# Designing a minibinder against an Enterococcus winged helix-turn-helix protein

The target is a winged helix-turn-helix domain-containing protein from *Enterococcus hulanensis*.

Target sequence: PVHPKKNLTISSLPLSASEERLLTILYQHQTVVTSREDLCREMWRKPKTHSTMSQLSTLVSKLKRKLEEVGLNGEIIETSWGQGYRLSEQAYEQLYMEEH

Starting binder: SSKYKGYDVDENFVNTIMEMIFEEGGQKAVESVYQSVKNDPEISPDFKLAAKLVMEVIKEKGIKLNGLSFKEQKETSKKIWKYVKKLLQ

Predicted starting complex, target first:
């Protein structure tokens, strides 16, 4: 596969399975906000509850830290207050997901 | 030096808790959101501590949660995080 210099292939990152799945979902939406409800359904096929919101927020925090460690900076995953999460434009441009 | 050594609480946890509170009625939801989080075995100790500290800050500082616009809710959550962060240090 061909990709620009410094692109980070999602499948090669040192992420847990859940972290990689979350990043993949966000990447597929490009930079469009995905609601917490939609993320819970896409991640676990579950509704938004206190439990799933807690689990989601934990995964988002862990994913942000790991992406910072591999060289992405700033606000990599942006919180849209009351709406959900999205990749920043900069993060989206630095990541790459291989197609089948 | 911190009595919360070993906990990993960040702003994202506080924001999530505050969104729960605002969605569920603001002032009247503070105690019920905390009790739900506290009593849920699937919720981590880190998130439970965040919920406890959020509730304590709201009560001790008398923070108004009703009648706020989205912008005001966001700013209130940031203010609560600043207080919670001090407690964690």
């Amino acid at each position: 596969p061909v990709h620009p210099k410094k692109n980070l292939t999602i499948s090669s990152l040192p992420l847990s399975a859940s972290e990689e799945r979350l990043l993949t979902i966000l990447y597929q939406h490009q930079t469009v906000v995905t609601s917490r409800e939609d993320l819970c359904r896409e991640m676990w096929r579950k509704p938004k509850t206190h439990s799933t919101m807690s689990q989601l927020s934990t995964l988002v925090s862990k994913l942000k830290r790991k992406l910072e460690e591999v060289g992405l900076n700033g606000e990599i995953i942006e919180t849209s207050w009351g709406q959900g999460y999205r990749l920043s434009e900069q993060a989206y441009e630095q990541l790459y997901m291989e197609e089948h | 030096s911190s009595k919360y050594k070993g906990y990993d609480v960040d702003e994202n946890f506080v924001n999530t808790i505050m969104e729960m509170i605002f969605e569920e009625g603001g002032q009247k939801a503070v105690e019920s959101v905390y009790q739900s989080v506290k009593n849920d075995p699937e919720i981590s100790p880190d998130f439970k501590l965040a919920a406890k500290l959020v509730m304590e800050v709201i009560k001790e500082k008398g923070i108004k949660l009703n009648g706020l616009s989205f912008k005001e809710q966001k700013e209130t959550s940031k203010k609560i995080w600043k207080y919670v962060k001090k407690l964690l240090q």

All structures and effects described here are computed predictions, not measurements.

## Mutant 1

How does Glu24Lys rate as a change to the binder?

Prediction: Very harmful, most likely. Glu24, in the binder's first helix, hydrogen-bonds to target His50, whereas lysine only grazes it. Replacing a hydrogen-bond acceptor with a positive charge probably suits the histidine poorly. The starting design remains the current lead.

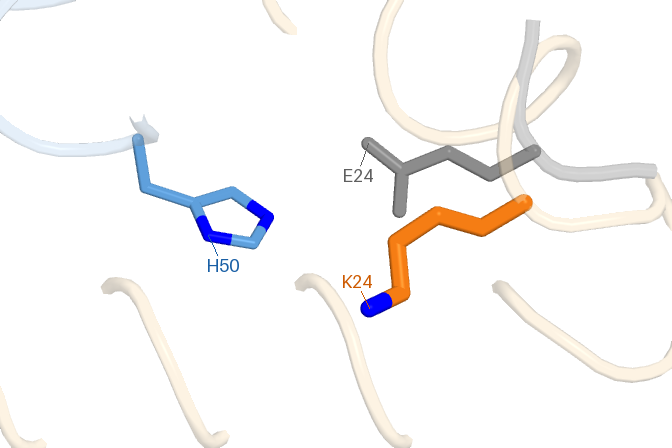
Glu24Lys beside target His50, with the old side chain gray, the new one orange and target residues blue. In every panel, a dashed line is a polar contact in that particular model; the text counts only contacts that most of the models share.

## Mutant 2

Does Met20His raise binding?

Prediction: It doesn't; expected binding falls sharply. Met20, in helix 1, rests against target His50 and Met53. With histidine, the model cannot place the binder reliably. A rigid, polar ring may fit badly where a flexible, nonpolar chain sat. The mutation is dropped.

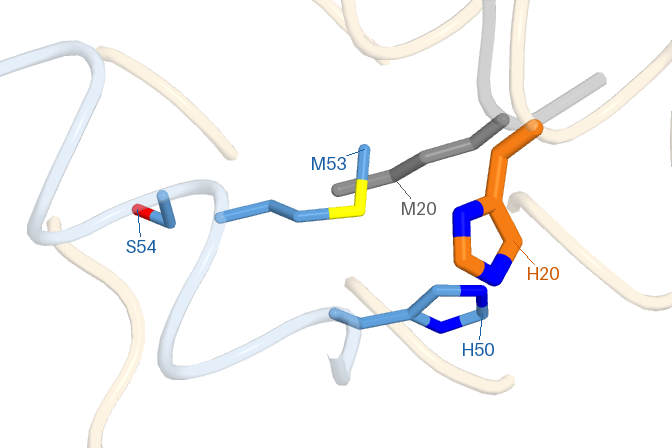
Met20His with target His50, Met53 and Ser54.

## Mutant 3

Would Asp8Asn help or hurt the interaction with the target?

Prediction: Neither, really. The binder's loop residue Asp8 forms a salt bridge with target Arg65, while neutral asparagine finds no stable partner. The bridge seems dispensable, but the current lead keeps Asp8.

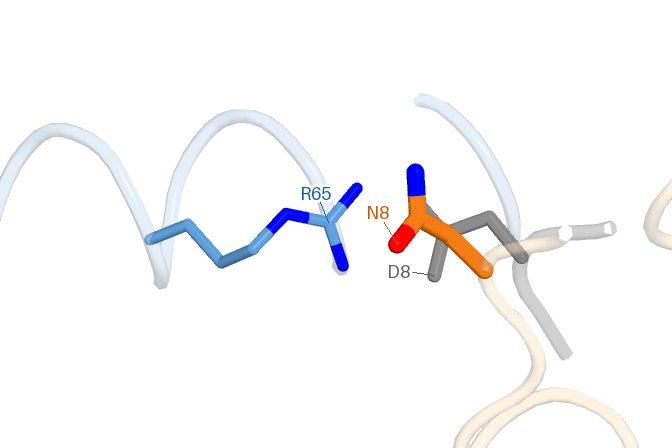
Asp8Asn with target Arg65.

## Mutant 4

How should Phe13Tyr be rated?

Prediction: Beneficial, most likely. Phe13, in helix 1, lies against target Ser57 and Thr58. Tyrosine keeps those contacts and reaches target Ser61, while binder Asn12 gains a hydrogen bond to target Ser57. The gain may reflect a small adjustment of the local fit rather than the hydroxyl itself. This mutant becomes the current lead.

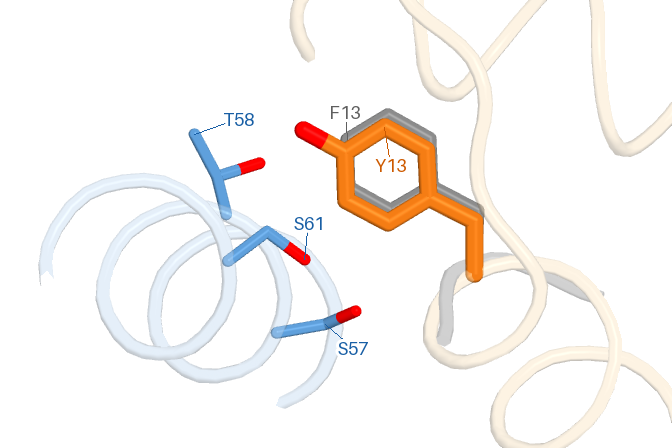
Phe13Tyr with target Ser57, Thr58 and Ser61.

## Mutant 5

Do Glu19Asp and Met20Glu together strengthen binding?

Prediction: They don't; modelled binding is far weaker. In helix 1, Glu19 has a salt bridge to target Arg36, touches target Trp81 and hydrogen-bonds to the target's Gly82 backbone. The pair shortens this acid and puts a charge in place of Met20, and no dependable binding arrangement emerges. Mutant 2 makes position 20 the likelier culprit, though neither mutation is isolated. Both are discarded.

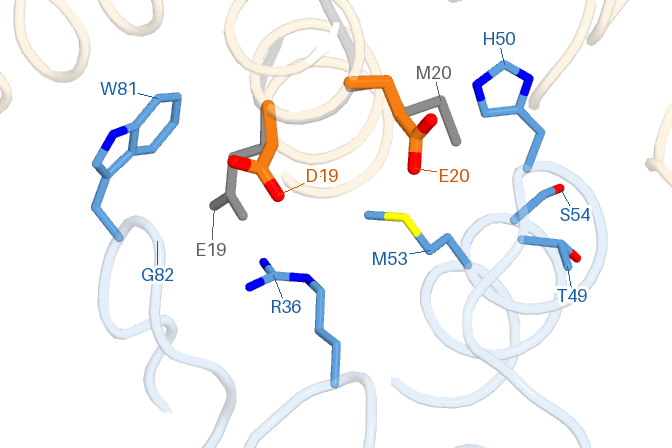
Glu19Asp and Met20Glu, laid onto the earlier design's pose, with target Arg36, His50, Met53, Trp81 and Gly82.

## Mutant 6

Would Val37Ile with Lys74Ala help or hurt?

Prediction: Help. Position 37, in helix 2, has no lasting target contact with either side chain. Position 74, in helix 4, touches target Trp81 as both lysine and alanine. Hydrogen bonds appear from binder Tyr13, Thr16 and Gln73 to target Thr58, Arg36 and Trp81, respectively. The binder may be settling differently, but the credit cannot be divided. Both mutations enter the current lead.

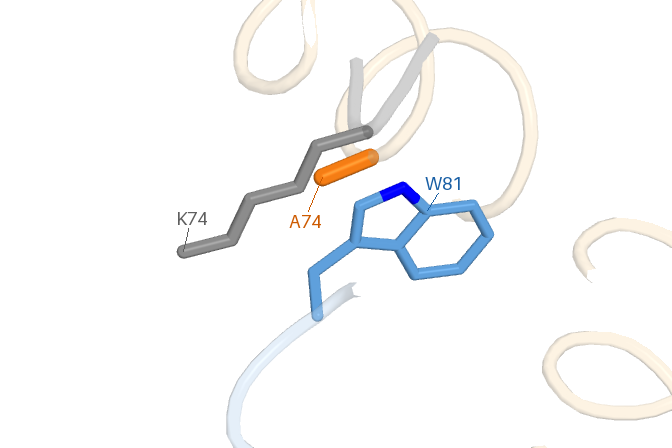
Lys74Ala with target Trp81.

## Mutant 7

How does the reversal Tyr13Phe rate?

Prediction: Neutral, most likely. Phenylalanine still lies against target Ser57 and Thr58 but cannot hydrogen-bond to the threonine. The hydroxyl appears to matter little in this background, which cautions against crediting it for Mutant 4. Tyr13 stays.

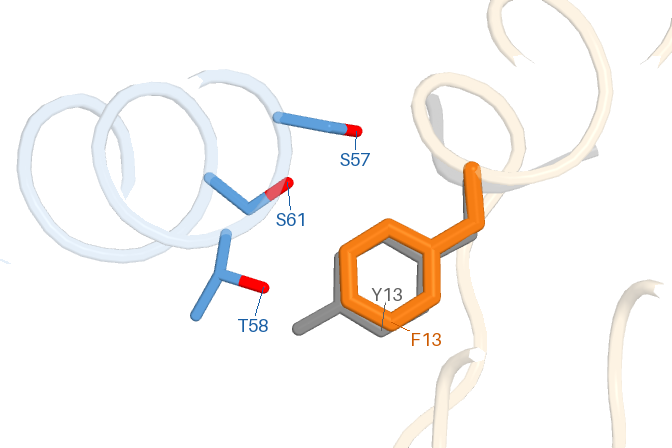
Tyr13Phe with target Ser57, Thr58 and Ser61.

## Mutant 8

Does Asp40Met improve binding?

Prediction: It doesn't; computed binding is flat. The binder's loop residue Asp40 just brushes target Ser51, while methionine settles against target His50 and Ser51. However, binder Tyr13 and Thr16 lose their hydrogen bonds to target Thr58 and Arg36, so gains and losses may cancel. Asp40 is retained.

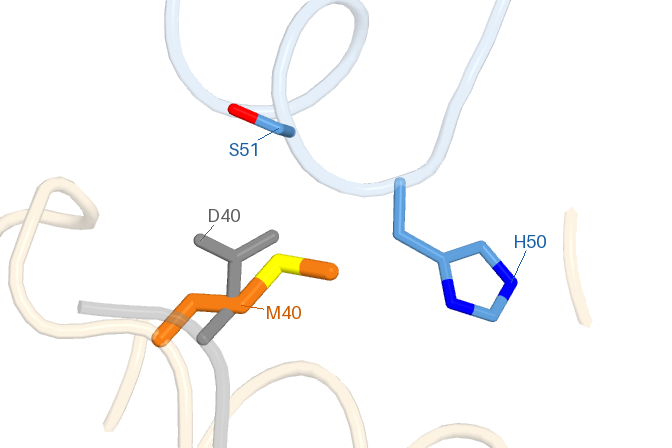
Asp40Met with target His50 and Ser51.

## Mutant 9

Would Glu19Asn help or hurt the interaction?

Prediction: Neither, really. Asparagine gives up the salt bridge to target Arg36 but rests against it and target Trp81, and hydrogen-bonds to the target's Gly82 backbone. Binder Asn12 and Thr16 lose hydrogen bonds. A shorter, neutral residue seems tolerable here, which adds to the suspicion on Met20Glu in Mutant 5. The current lead keeps Glu19.

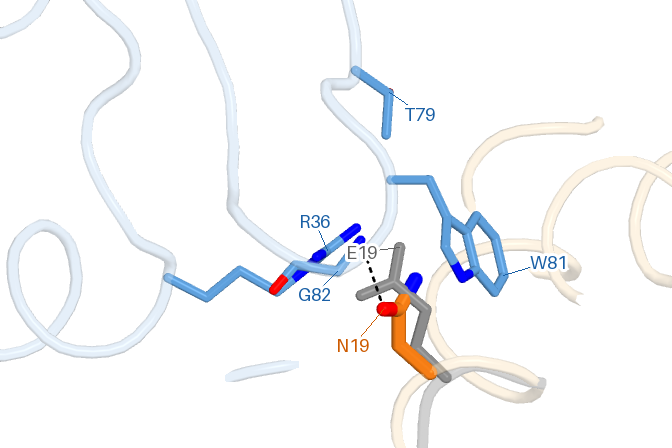
Glu19Asn with target Arg36, Thr79, Trp81 and Gly82.

## Mutant 10

What rating does Phe70Tyr earn?

Prediction: Neutral, most likely. Either ring at this helix 4 position leans on target Trp81, and the added hydroxyl finds no hydrogen-bond partner on the target. The mutation is not kept.

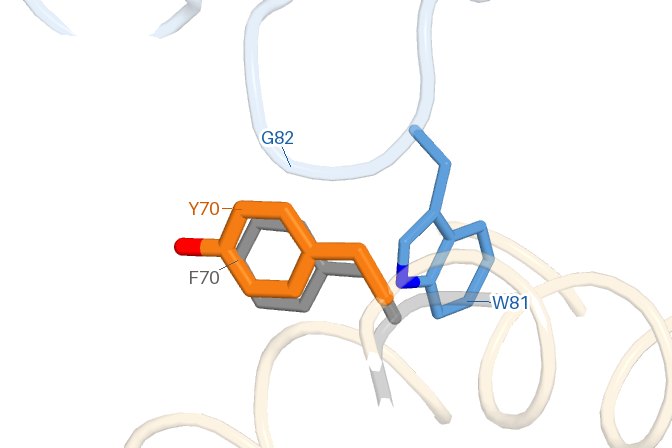
Phe70Tyr with target Trp81 and Gly82.

## Mutant 11

Does Ile80Val raise binding?

Prediction: It doesn't; expected binding holds level. Neither side chain at this helix 4 position engages the target consistently. Binder Thr16 loses its hydrogen bond to target Arg36, at no apparent cost. Ile80 stays.

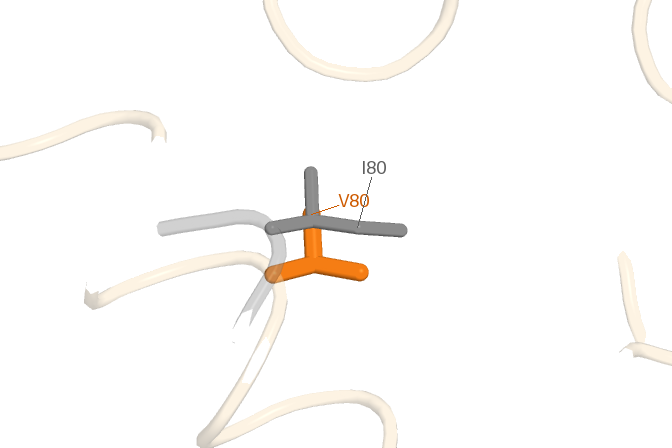
Ile80Val, with no target residue close enough to be drawn.

## Mutant 12

Would Asn15Asp help or hurt?

Prediction: Help. Asn15, in helix 1, touches only target Trp81. Aspartate keeps that contact, forms a salt bridge with target Arg36, meets target Thr79 and hydrogen-bonds to the target's Gly82 backbone. Binder Asp10 also gains a salt bridge to target Lys64, although binder Asn12 and Tyr13 lose hydrogen bonds. Since asparagine and aspartate are nearly the same shape, a negative charge beside the arginine probably drives the gain. This mutant becomes the current lead.

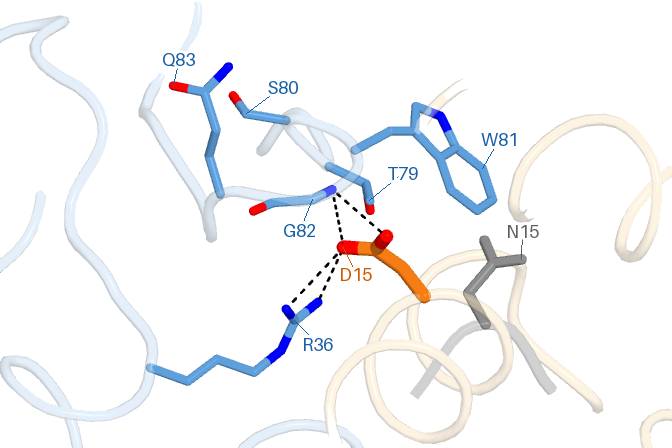
Asn15Asp with target Arg36, Thr79, Ser80, Trp81, Gly82 and Gln83.

## Mutant 13

How do Glu19Trp and Glu42Gln rate as a pair?

Prediction: Harmful, most likely. Glu19 now forms salt bridges with target Arg36 and Lys48. Tryptophan loses these and lies against target Lys48 and Met53. In the binder's loop, Gln42 turns a glancing contact with target Ser51 into a hydrogen bond. Because asparagine was tolerated at position 19, tryptophan's bulk may matter as well as the lost charge, though Glu42Gln could also contribute. Neither is kept.

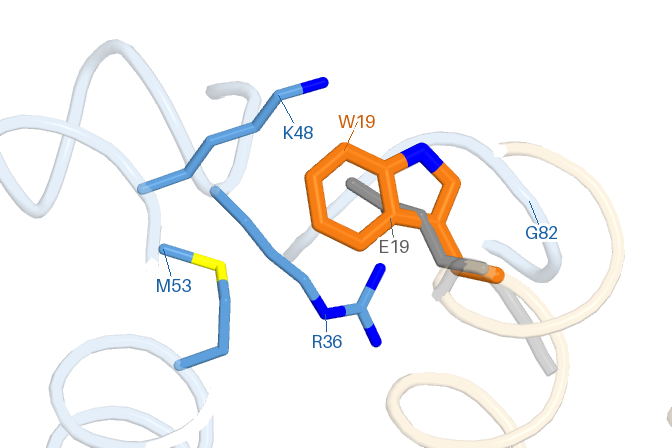
Glu19Trp with target Arg36, Lys48, Met53 and Gly82.

## Mutant 14

Do Glu23Ser and Phe70Lys increase binding?

Prediction: They don't; modelled binding is about the same. Serine removes the salt bridge from Glu23, in helix 1, to target Lys48, perhaps cheaply because binder Glu19 also pairs with that lysine in the current lead. Position 70 no longer has a consistent target contact, and lysine supplies none. The current lead stands.

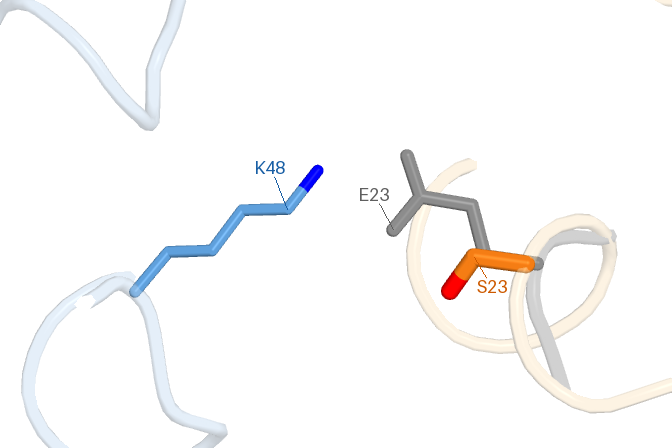
Glu23Ser with target Lys48.

## Mutant 15

Would Asp10Trp with Met20Ser help or hurt?

Prediction: Hurt, and badly. The binder's loop residue Asp10 hydrogen-bonds to target Ser61 and pairs with target Lys64, while tryptophan holds on to neither. Ser20 scarcely reaches target His50 and Met53. Binder Asp8 also loses target Arg65 and sits near the like-charged target Glu68. Either mutation could be responsible, though the result fits a need for nonpolar bulk at position 20. Both are dropped.

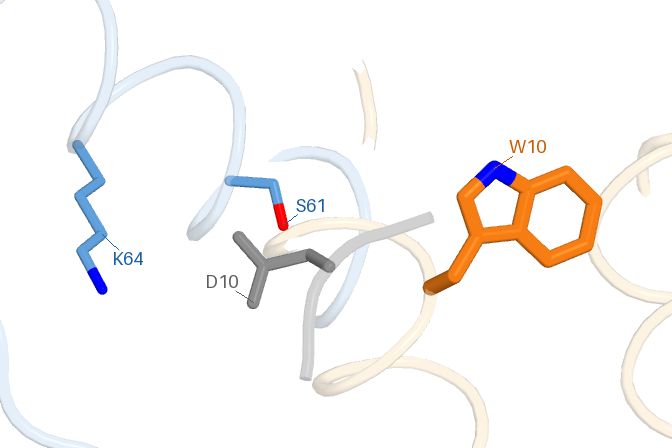
Asp10Trp with target Ser61 and Lys64.

## Mutant 16

How does Tyr13Met rate?

Prediction: Neutral, most likely. Methionine only skims target Ser57, Thr58 and Ser61, where tyrosine sits snugly. A new salt bridge from binder Glu11 to target Lys64 and a hydrogen bond from binder Asn12 to target Ser61 may compensate. Tyr13 stays.

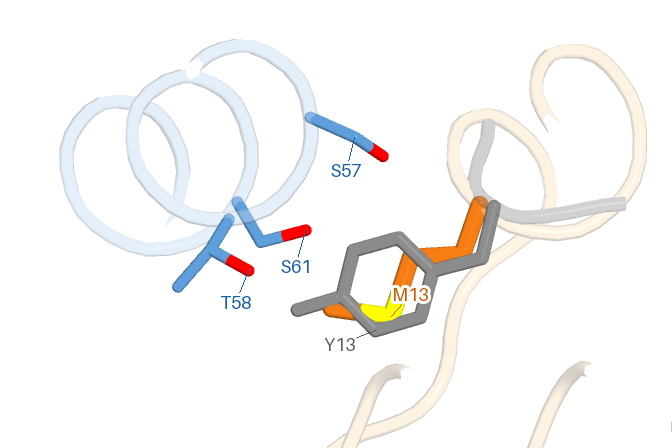
Tyr13Met with target Ser57, Thr58 and Ser61.

## What this target wants from a binder

The best design is Mutant 12, which carries Phe13Tyr, Asn15Asp, Val37Ile and Lys74Ala and is predicted to bind far better than the starting design.

Final binder: SSKYKGYDVDENYVDTIMEMIFEEGGQKAVESVYQSIKNDPEISPDFKLAAKLVMEVIKEKGIKLNGLSFKEQAETSKKIWKYVKKLLQ

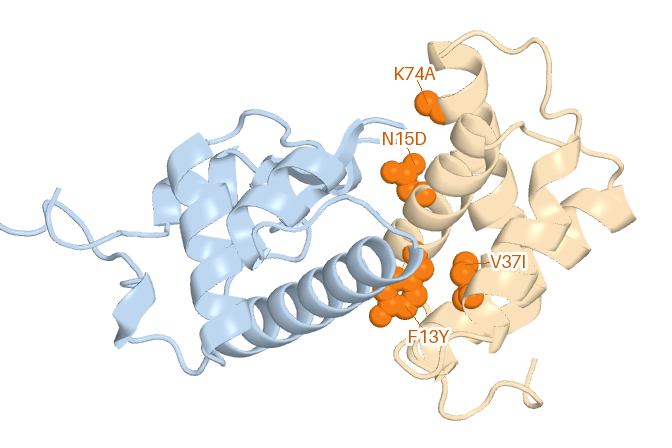
The final complex, with the target pale blue, the binder pale orange and side chains that differ from the start as orange spheres.

The predictions favor an interface carried mainly by binder helix 1, with Asp15 pairing with target Arg36, Met20 against target His50 and Met53, and Glu24 hydrogen-bonding to target His50. They thus point to acids at 15 and 24 and a flexible, nonpolar chain at 20. Binder Asn12 and Thr16, never mutated, hydrogen-bond to target Ser57 and Tyr85, while binder helix 4 covers target Trp81.

Other binder positions look more forgiving. Tyrosine at 13 helps initially, but phenylalanine and methionine do about as well later. The salt bridges from Asp8 and Glu23 appear optional, and position 19 accepts asparagine.

The predictions argue most clearly against lysine at 24 and against polar or charged replacements for Met20. Tryptophan at 10 or 19 is also suspect, though each appears only alongside another mutation.